The target is a bacterial plasmid stabilization system protein.

Target sequence: MVIYRTDDFLHDVEKLPTEAKRLLKKQEAIFIKSWLDPRLHVKKLKGFEGVYSIRITRRYRVLFYFRAKDAVFFAVGHRKEIYKRK

Starting minibinder sequence: SIAELIILKMQKNPVVEAGVETQNKIEDLKDDDSEEAKKAKKRLKKIRSTLMSLFDSLIAQWSAVEAALQ

This is the structural model for those sequences.
């Protein structure tokens, strides 16, 4: 399984605090090994079929969906703001 | 775009949905030490393991079909 990162996701990453960028890399490594790992706190996004979130910190989230054999990370940001962009 | 809509519809996967639901049920029970909760967590963790194996099998089948079409 591969993580594909959209252009929008990459732009979001540049805006993250340094600590959140570091923890993102840690969470991505966990995700590749086992995307149901409890440390990810995976959640279904209410109101959207096939869209999920994982936790980076208590404040930051990644939004993703699966495409065939791969995961597509399309947004990362503060939990209070990230859901308004969909 | 039409392509994005098709991709969104094809990405709905009942194994993924069940896996996320199972993990969320385990998380909801993390602080419950009753015997009923311990038994439920054990069953849910076994279900999670089975769903992860099924997910991995689906990826392997998809990869095989993709290779055969090339």
């Amino acid at each position: 399984m591969v993580i594909y990162r959209t252009d929008d996701f990459l732009h979001d990453v540049e805006k993250l605090p340094t600590e959140a960028k570091r923890l993102l890399k840690k969470q991505e490594a966990i995700f590749i090994k086992s995307w149901l790992d409890p440390r990810l706190h995976v959640k279904k996004l209410k109101g959207f079929e096939g869209v999920y979130s994982i936790r980076i910190t208590r404040r930051y989230r990644v939004l993703f969906y699966f495409r065939a054999k791969d995961a597509v990370f399309f947004a990362v940001g503060h939990r209070k703001e990230i859901y308004k962009r969909k | 775009s039409i392509a994005e809509l098709i991709i969104l519809k094809m990405q709905k996967n009942p194994v993924v949905e069940a896996g996320v639901e199972t993990q969320n049920k385990i998380e909801d029970l993390k602080d419950d030490d009753s015997e009923e909760a311990k038994k439920a967590k054990k069953r849910l963790k076994k279900i999670r393991s089975t769903l992860m194996s099924l997910f991995d099998s689906l990826i392997a089948q998809w990869s095989a079909v993709e290779a055969a079409l090339q």

All structures here are computed, and every effect on binding is inferred from those models rather than measured.

What does M52V, in the binder's second helix, do to the starting design? Predicted affinity falls. Methionine lies against the target's W35 and L36, whereas valine only grazes L36. The shorter, branched side chain probably cannot reach across this hydrophobic patch.

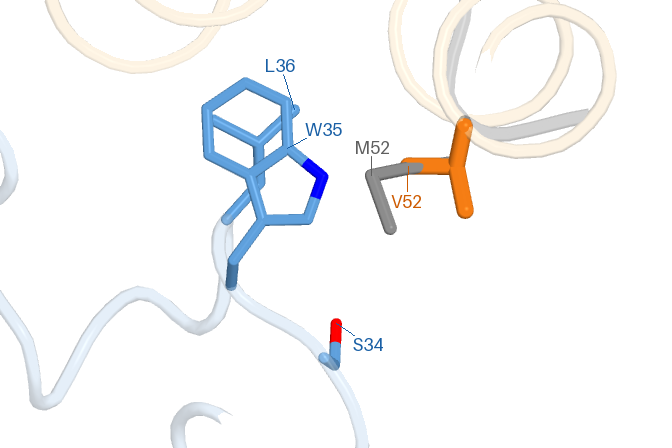
M52V beside target S34, W35 and L36, with the old side chain in gray, the new one in orange and target residues in blue. In every panel, a dashed line is a polar contact in that particular model; only those that persist from model to model count as bonds in the text.

How does the charge reversal K9E, in the first helix, fare? Predicted binding is about the same, so the starting design remains the incumbent. Neither side chain makes a lasting contact with the target, which may explain why the charge matters little.

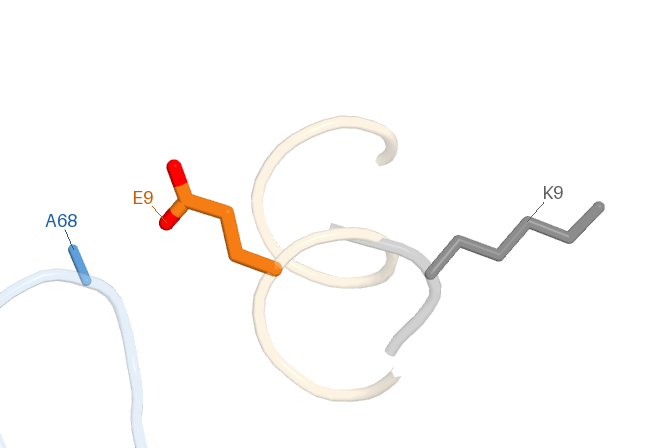
K9E near target A68, with the old binder laid onto the new pose.

What follows from V20I/R48A, one mutation in each helix? Predicted affinity is far lower, and the binder cannot be placed reliably. In the incumbent, V20 nestles among target W35, V42, K43 and Y52, while R48 rests on target L36. Crowding at the first site or lost contact at the second could be responsible.

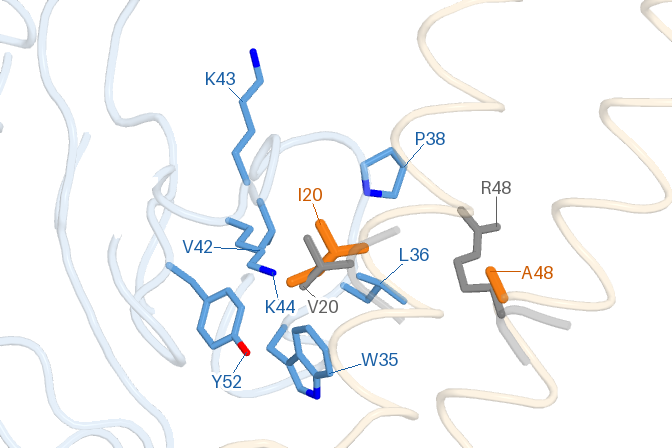
V20I/R48A with target W35, L36, V42, K43 and Y52.

And V20P/I59L? This pair is expected to reduce affinity sharply, leaving no trustworthy model of the complex. Proline could distort the first helix where it meets the target, though the change to binder I59, which touches target K69, may also contribute.

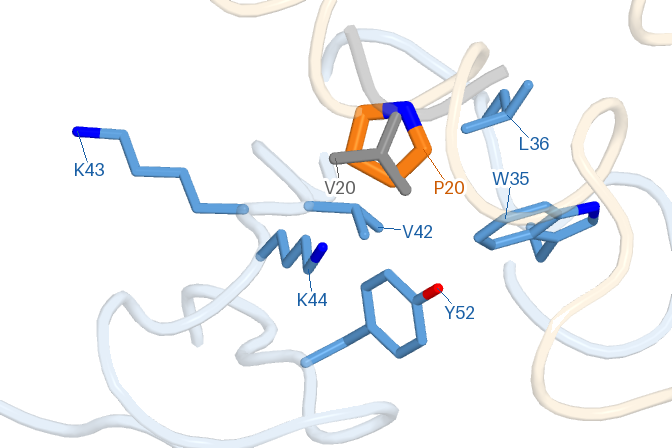
V20P among target W35, V42, K43 and Y52.

Does S63W, in the second helix, make a difference? Predicted affinity hardly moves, and the mutation is not kept. Serine just brushes target K69 and tryptophan settles against it, but the added contact appears to be worth little.

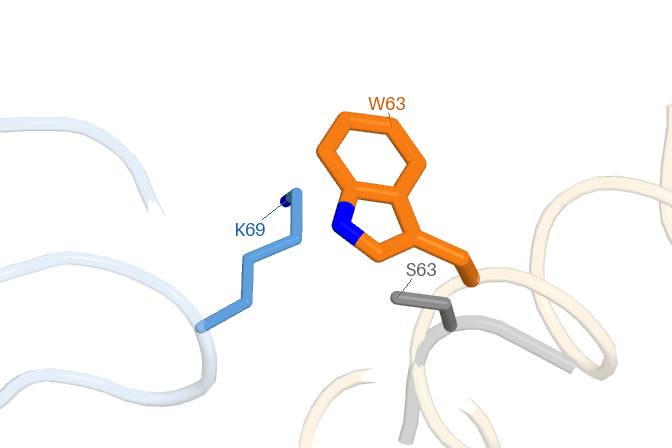
S63W next to target K69.

What about F55W/S63A, both in the second helix? The variant is a comparable predicted binder, and the incumbent stays. Tryptophan keeps phenylalanine's contacts with target W35 and F66 but loses M1, and alanine gives up a faint touch on target K69. Elsewhere, binder E27 meets target H41, while binder K12 approaches the like-charged target K44. Gains and losses may cancel.

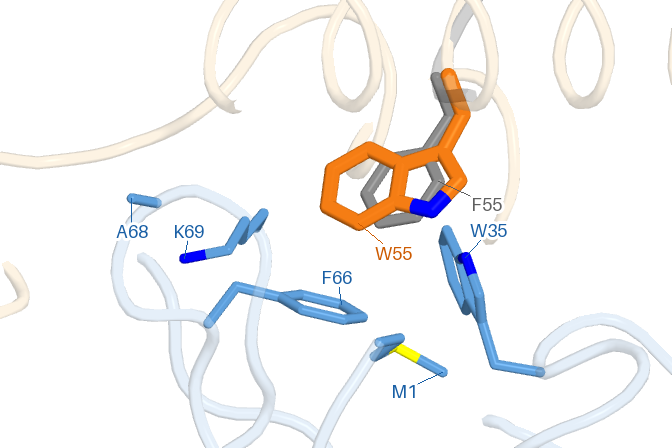
F55W with target M1, W35, F66, A68 and K69.

How does K12L, in the first helix, compare? Predicted affinity rises, and this design becomes the incumbent. Lysine skims target E49, whereas leucine skims target A68. Such faint contacts do not explain the gain, although removing a positive charge near a lysine-rich surface might help.

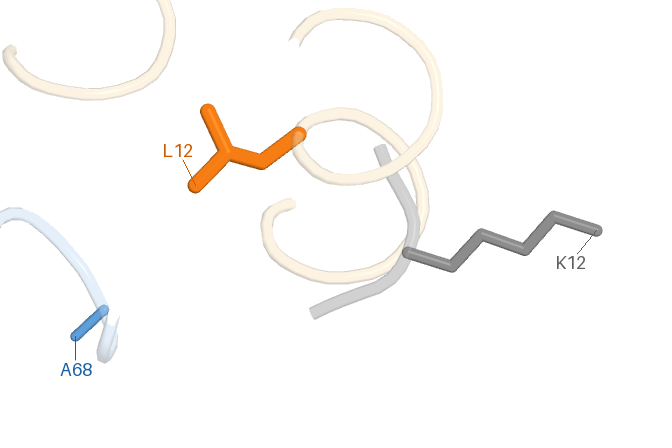
K12L near target A68, with the old binder laid onto the new pose.

With L12 in place, what does V16T/R48W do? Predicted binding is much weaker, with no dependable pose. Binder V16, in the first helix, sits against target W35, Y52 and F66, so threonine would bring a hydroxyl among aromatic rings. Tryptophan would also add a bulky ring beside target L36, and this round cannot separate the two effects.

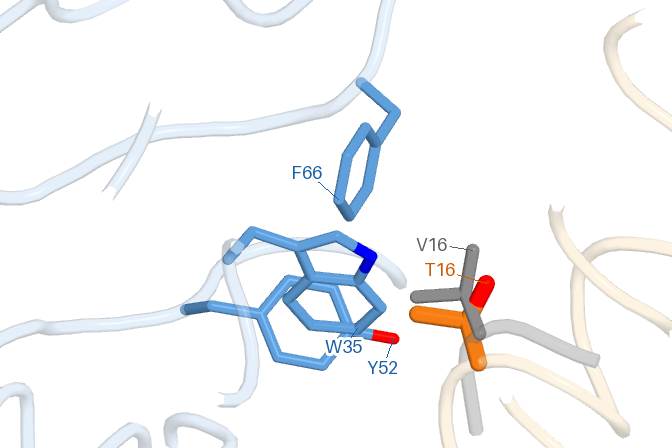
V16T facing target W35, Y52 and F66.

What comes of E17A/E27V, both in the first helix? The result is a far poorer predicted binder whose position is uncertain. The incumbent's E17 forms a salt bridge with target K44 and a hydrogen bond to Y52, and its E27 does likewise with target K43 and H41. Neither replacement can make those bonds, suggesting that at least one glutamate matters.

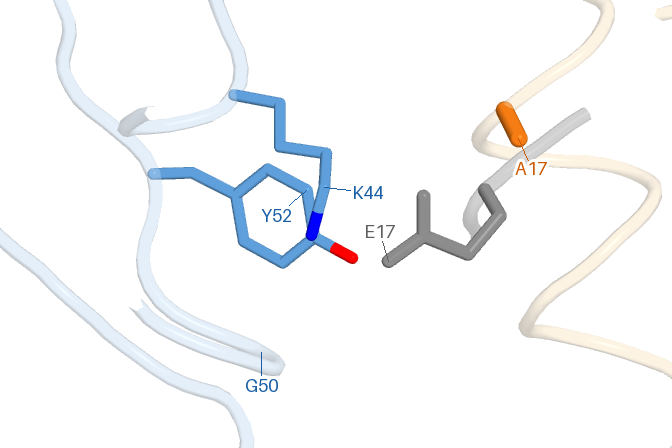
E17A near target K44, G50 and Y52, with the variant laid onto the earlier design's pose.

How does the second helix take R48T/F55D? Predicted affinity falls steeply, and no convincing complex emerges. Aspartate would put a charge where phenylalanine covers the target's nonpolar M1, W35 and F66, which is probably costly. Shortening binder R48 beside target L36 may add to the loss.

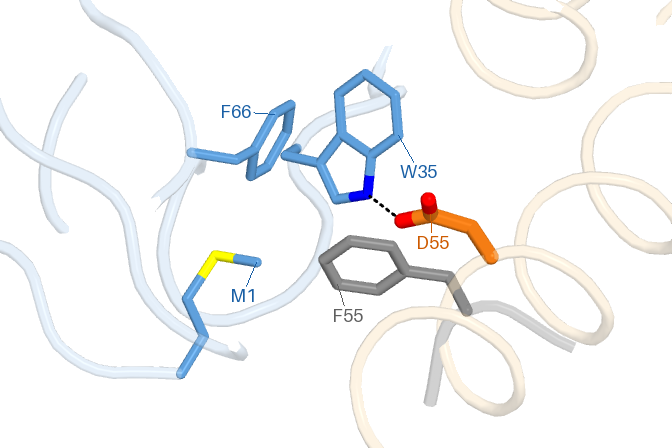
F55D with target M1, W35 and F66.

What changes with N24E, in the first helix? Predicted binding stays level, so asparagine is retained. Its hydrogen bond to the backbone of target V42 gives way to one with the backbone of K44, plus contact with K43. Binder E27 loses its salt bridge to that same K43, so the exchange looks roughly even.

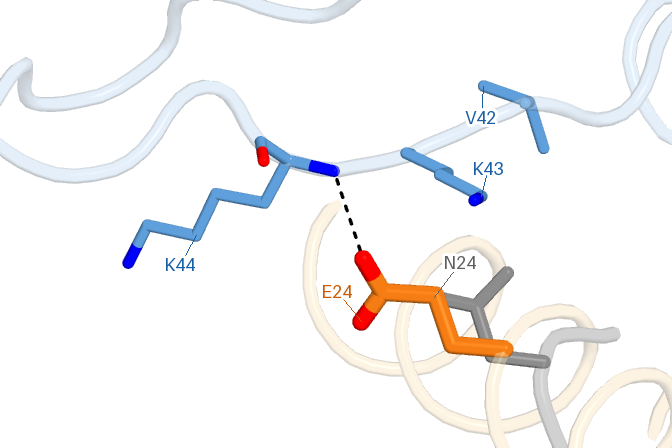
N24E alongside target V42, K43 and K44.

What does R48G do on its own? It is expected to reduce affinity. Arginine leans on target L36, whereas glycine makes no consistent contact and may also loosen the helix. The loss is smaller than with the earlier pairs involving binder R48, hinting that their partner mutations contributed, though the replacements differ.

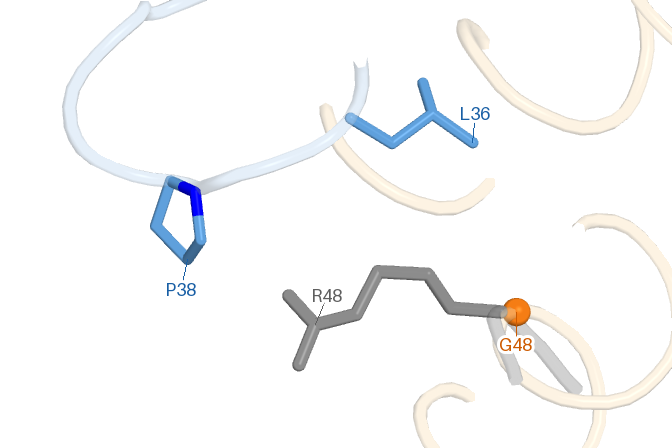
R48G near target L36 and P38.

How does W62D, late in the second helix, turn out? Predicted affinity is lower. Tryptophan spans target A68 and K69, while aspartate reaches only A68. No salt bridge to the lysine appears, so a broad ring seems more useful here than a short acid.

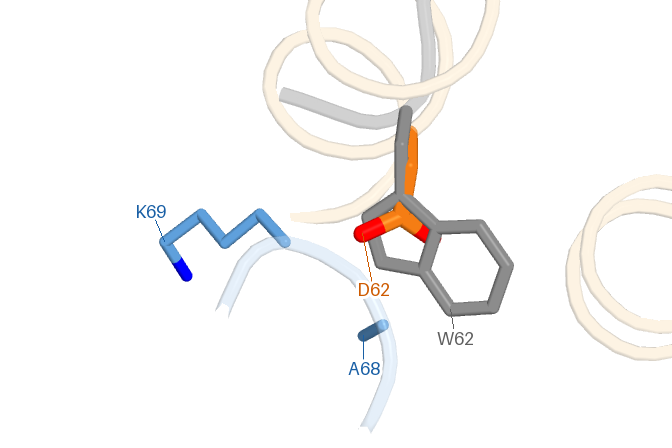
W62D beside target A68 and K69.

Does L54I, in the same helix, shift anything? Predicted affinity is essentially unchanged, and the incumbent stands. Neither isomer engages the target steadily, so the interface probably notices little.

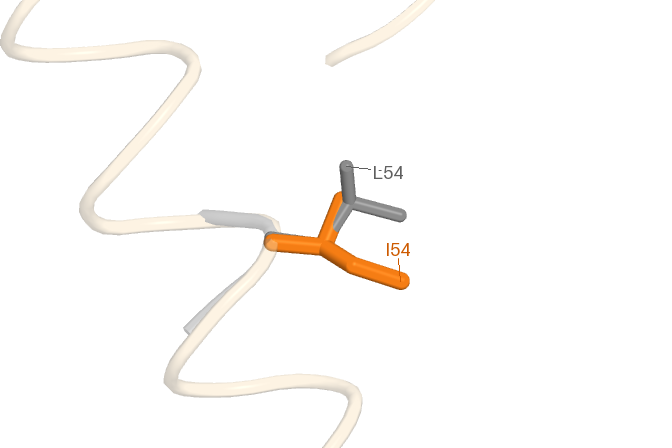
L54I, with no target residue close enough to be drawn.

What is the effect of V20Y/E66Q? Predicted binding is far weaker, and the binder's placement is unresolved. Tyrosine may be too large for valine's niche among target W35, V42, K43 and Y52. Glutamine also cannot keep the salt bridge from binder E66, in the second helix, to target K69, so neither mutation can be blamed alone.

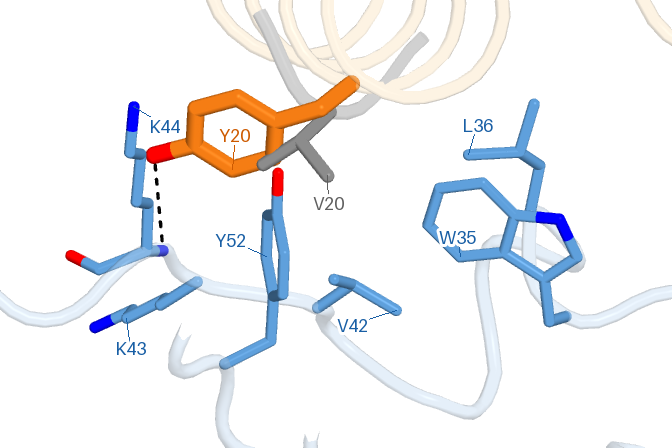
V20Y among target W35, V42, K43 and Y52.

What happens when F55Y adds a hydroxyl to the ring? Predicted affinity falls a long way. Tyrosine keeps target W35 but loses M1 and F66, and binder N24 loses its hydrogen bond to the backbone of target V42. Since the larger tryptophan is tolerated alongside S63A, the hydroxyl's position is a likelier problem than bulk alone.

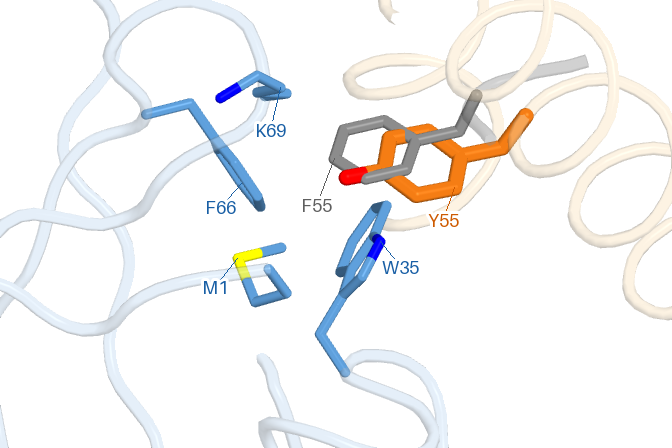
F55Y with target M1, W35, F66 and K69.

And M52W? It makes a much poorer predicted binder. Tryptophan holds on to target W35 but leaves L36 for K33 and S34. Taken with the valine result, this suggests that flexible methionine fits across the target's W35 and L36 in a way that neither a short branch nor a rigid ring can.

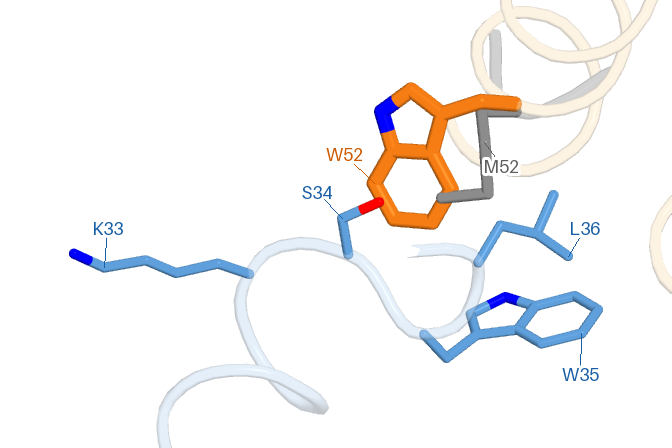
M52W beside target K33, S34, W35 and L36.

Where does V16I/A59 substitution pair V16I/I59A lead? Predicted affinity is far higher, and both mutations join K12L in the incumbent. Binder I16 meets the same target W35, Y52 and F66, perhaps filling the space more fully, while binder A59 still touches target K69. Binder L12 and F55 now rest against target A68 and K69 respectively, although binder E27 and E66 lose their salt bridges. Snugger packing may outweigh those losses, but neither mutation is tested alone.

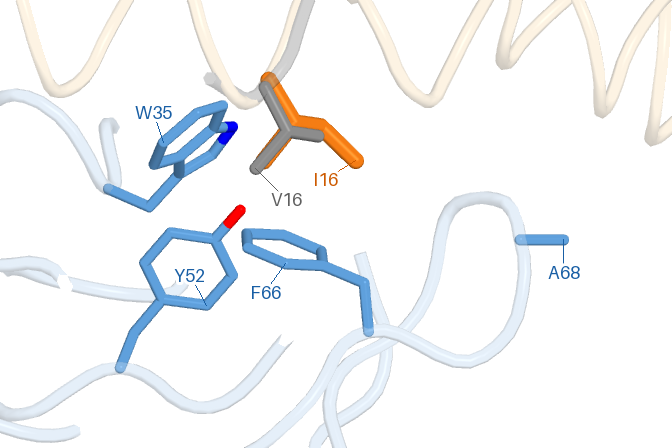
V16I facing target W35, Y52, F66 and A68.

What does I16K/A59M do at those same positions? It is expected to reduce affinity greatly. Lysine keeps target W35 and F66 and hydrogen-bonds to the backbone of A68, but loses Y52, while methionine meets target M1 instead of K69. Binder E17 loses its salt bridge to target K44, and binder L12 its packing against target A68. A charge among aromatic rings, extra bulk at position 59, or both may unsettle the fit.

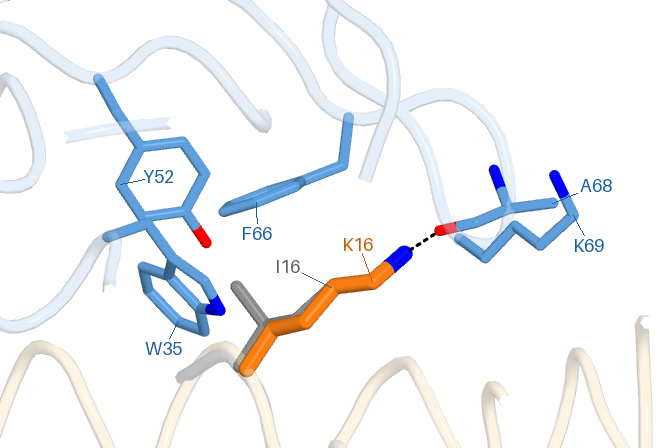
I16K with target W35, Y52, F66, A68 and K69.

The best design overall carries K12L/V16I/I59A. It is a far better predicted binder than the start, and its interface is modelled with confidence.

Final sequence: SIAELIILKMQLNPVIEAGVETQNKIEDLKDDDSEEAKKAKKRLKKIRSTLMSLFDSLAAQWSAVEAALQ

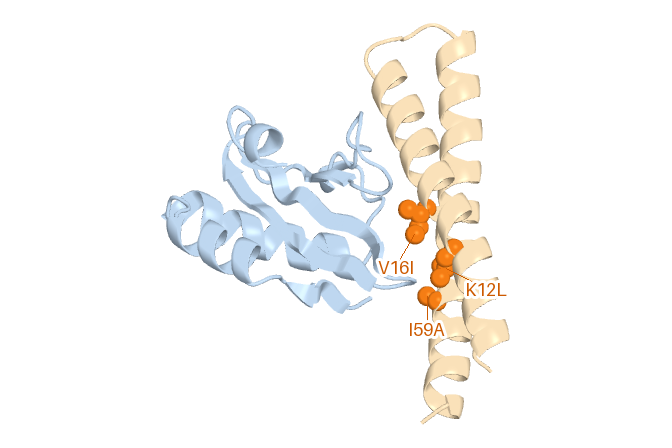
The final complex, with the target in pale blue, the binder in pale orange and the side chains of K12L/V16I/I59A as orange spheres.

What does this target want from a binder? The predictions favor closely fitted hydrophobic side chains around its W35, Y52 and F66. On the binder, that means isoleucine at 16 together with alanine at 59, valine at 20, methionine at 52 and phenylalanine at 55. Around this core, they favor binder L12 near target A68, binder R48 on target L36, and binder W62 across target A68 and K69. Binder glutamates at 17 and 27, tested only together, supply polar links to target K44, Y52 and H41, while binder positions 9, 24, 54 and 63 tolerate the changes tried.

The predictions argue against tyrosine at binder position 55, valine or tryptophan at 52, glycine at 48 and aspartate at 62. Less certainly, because the evidence comes from paired mutations, they also disfavor polar or charged residues at 16, an acid at 55, and replacing the valine at 20.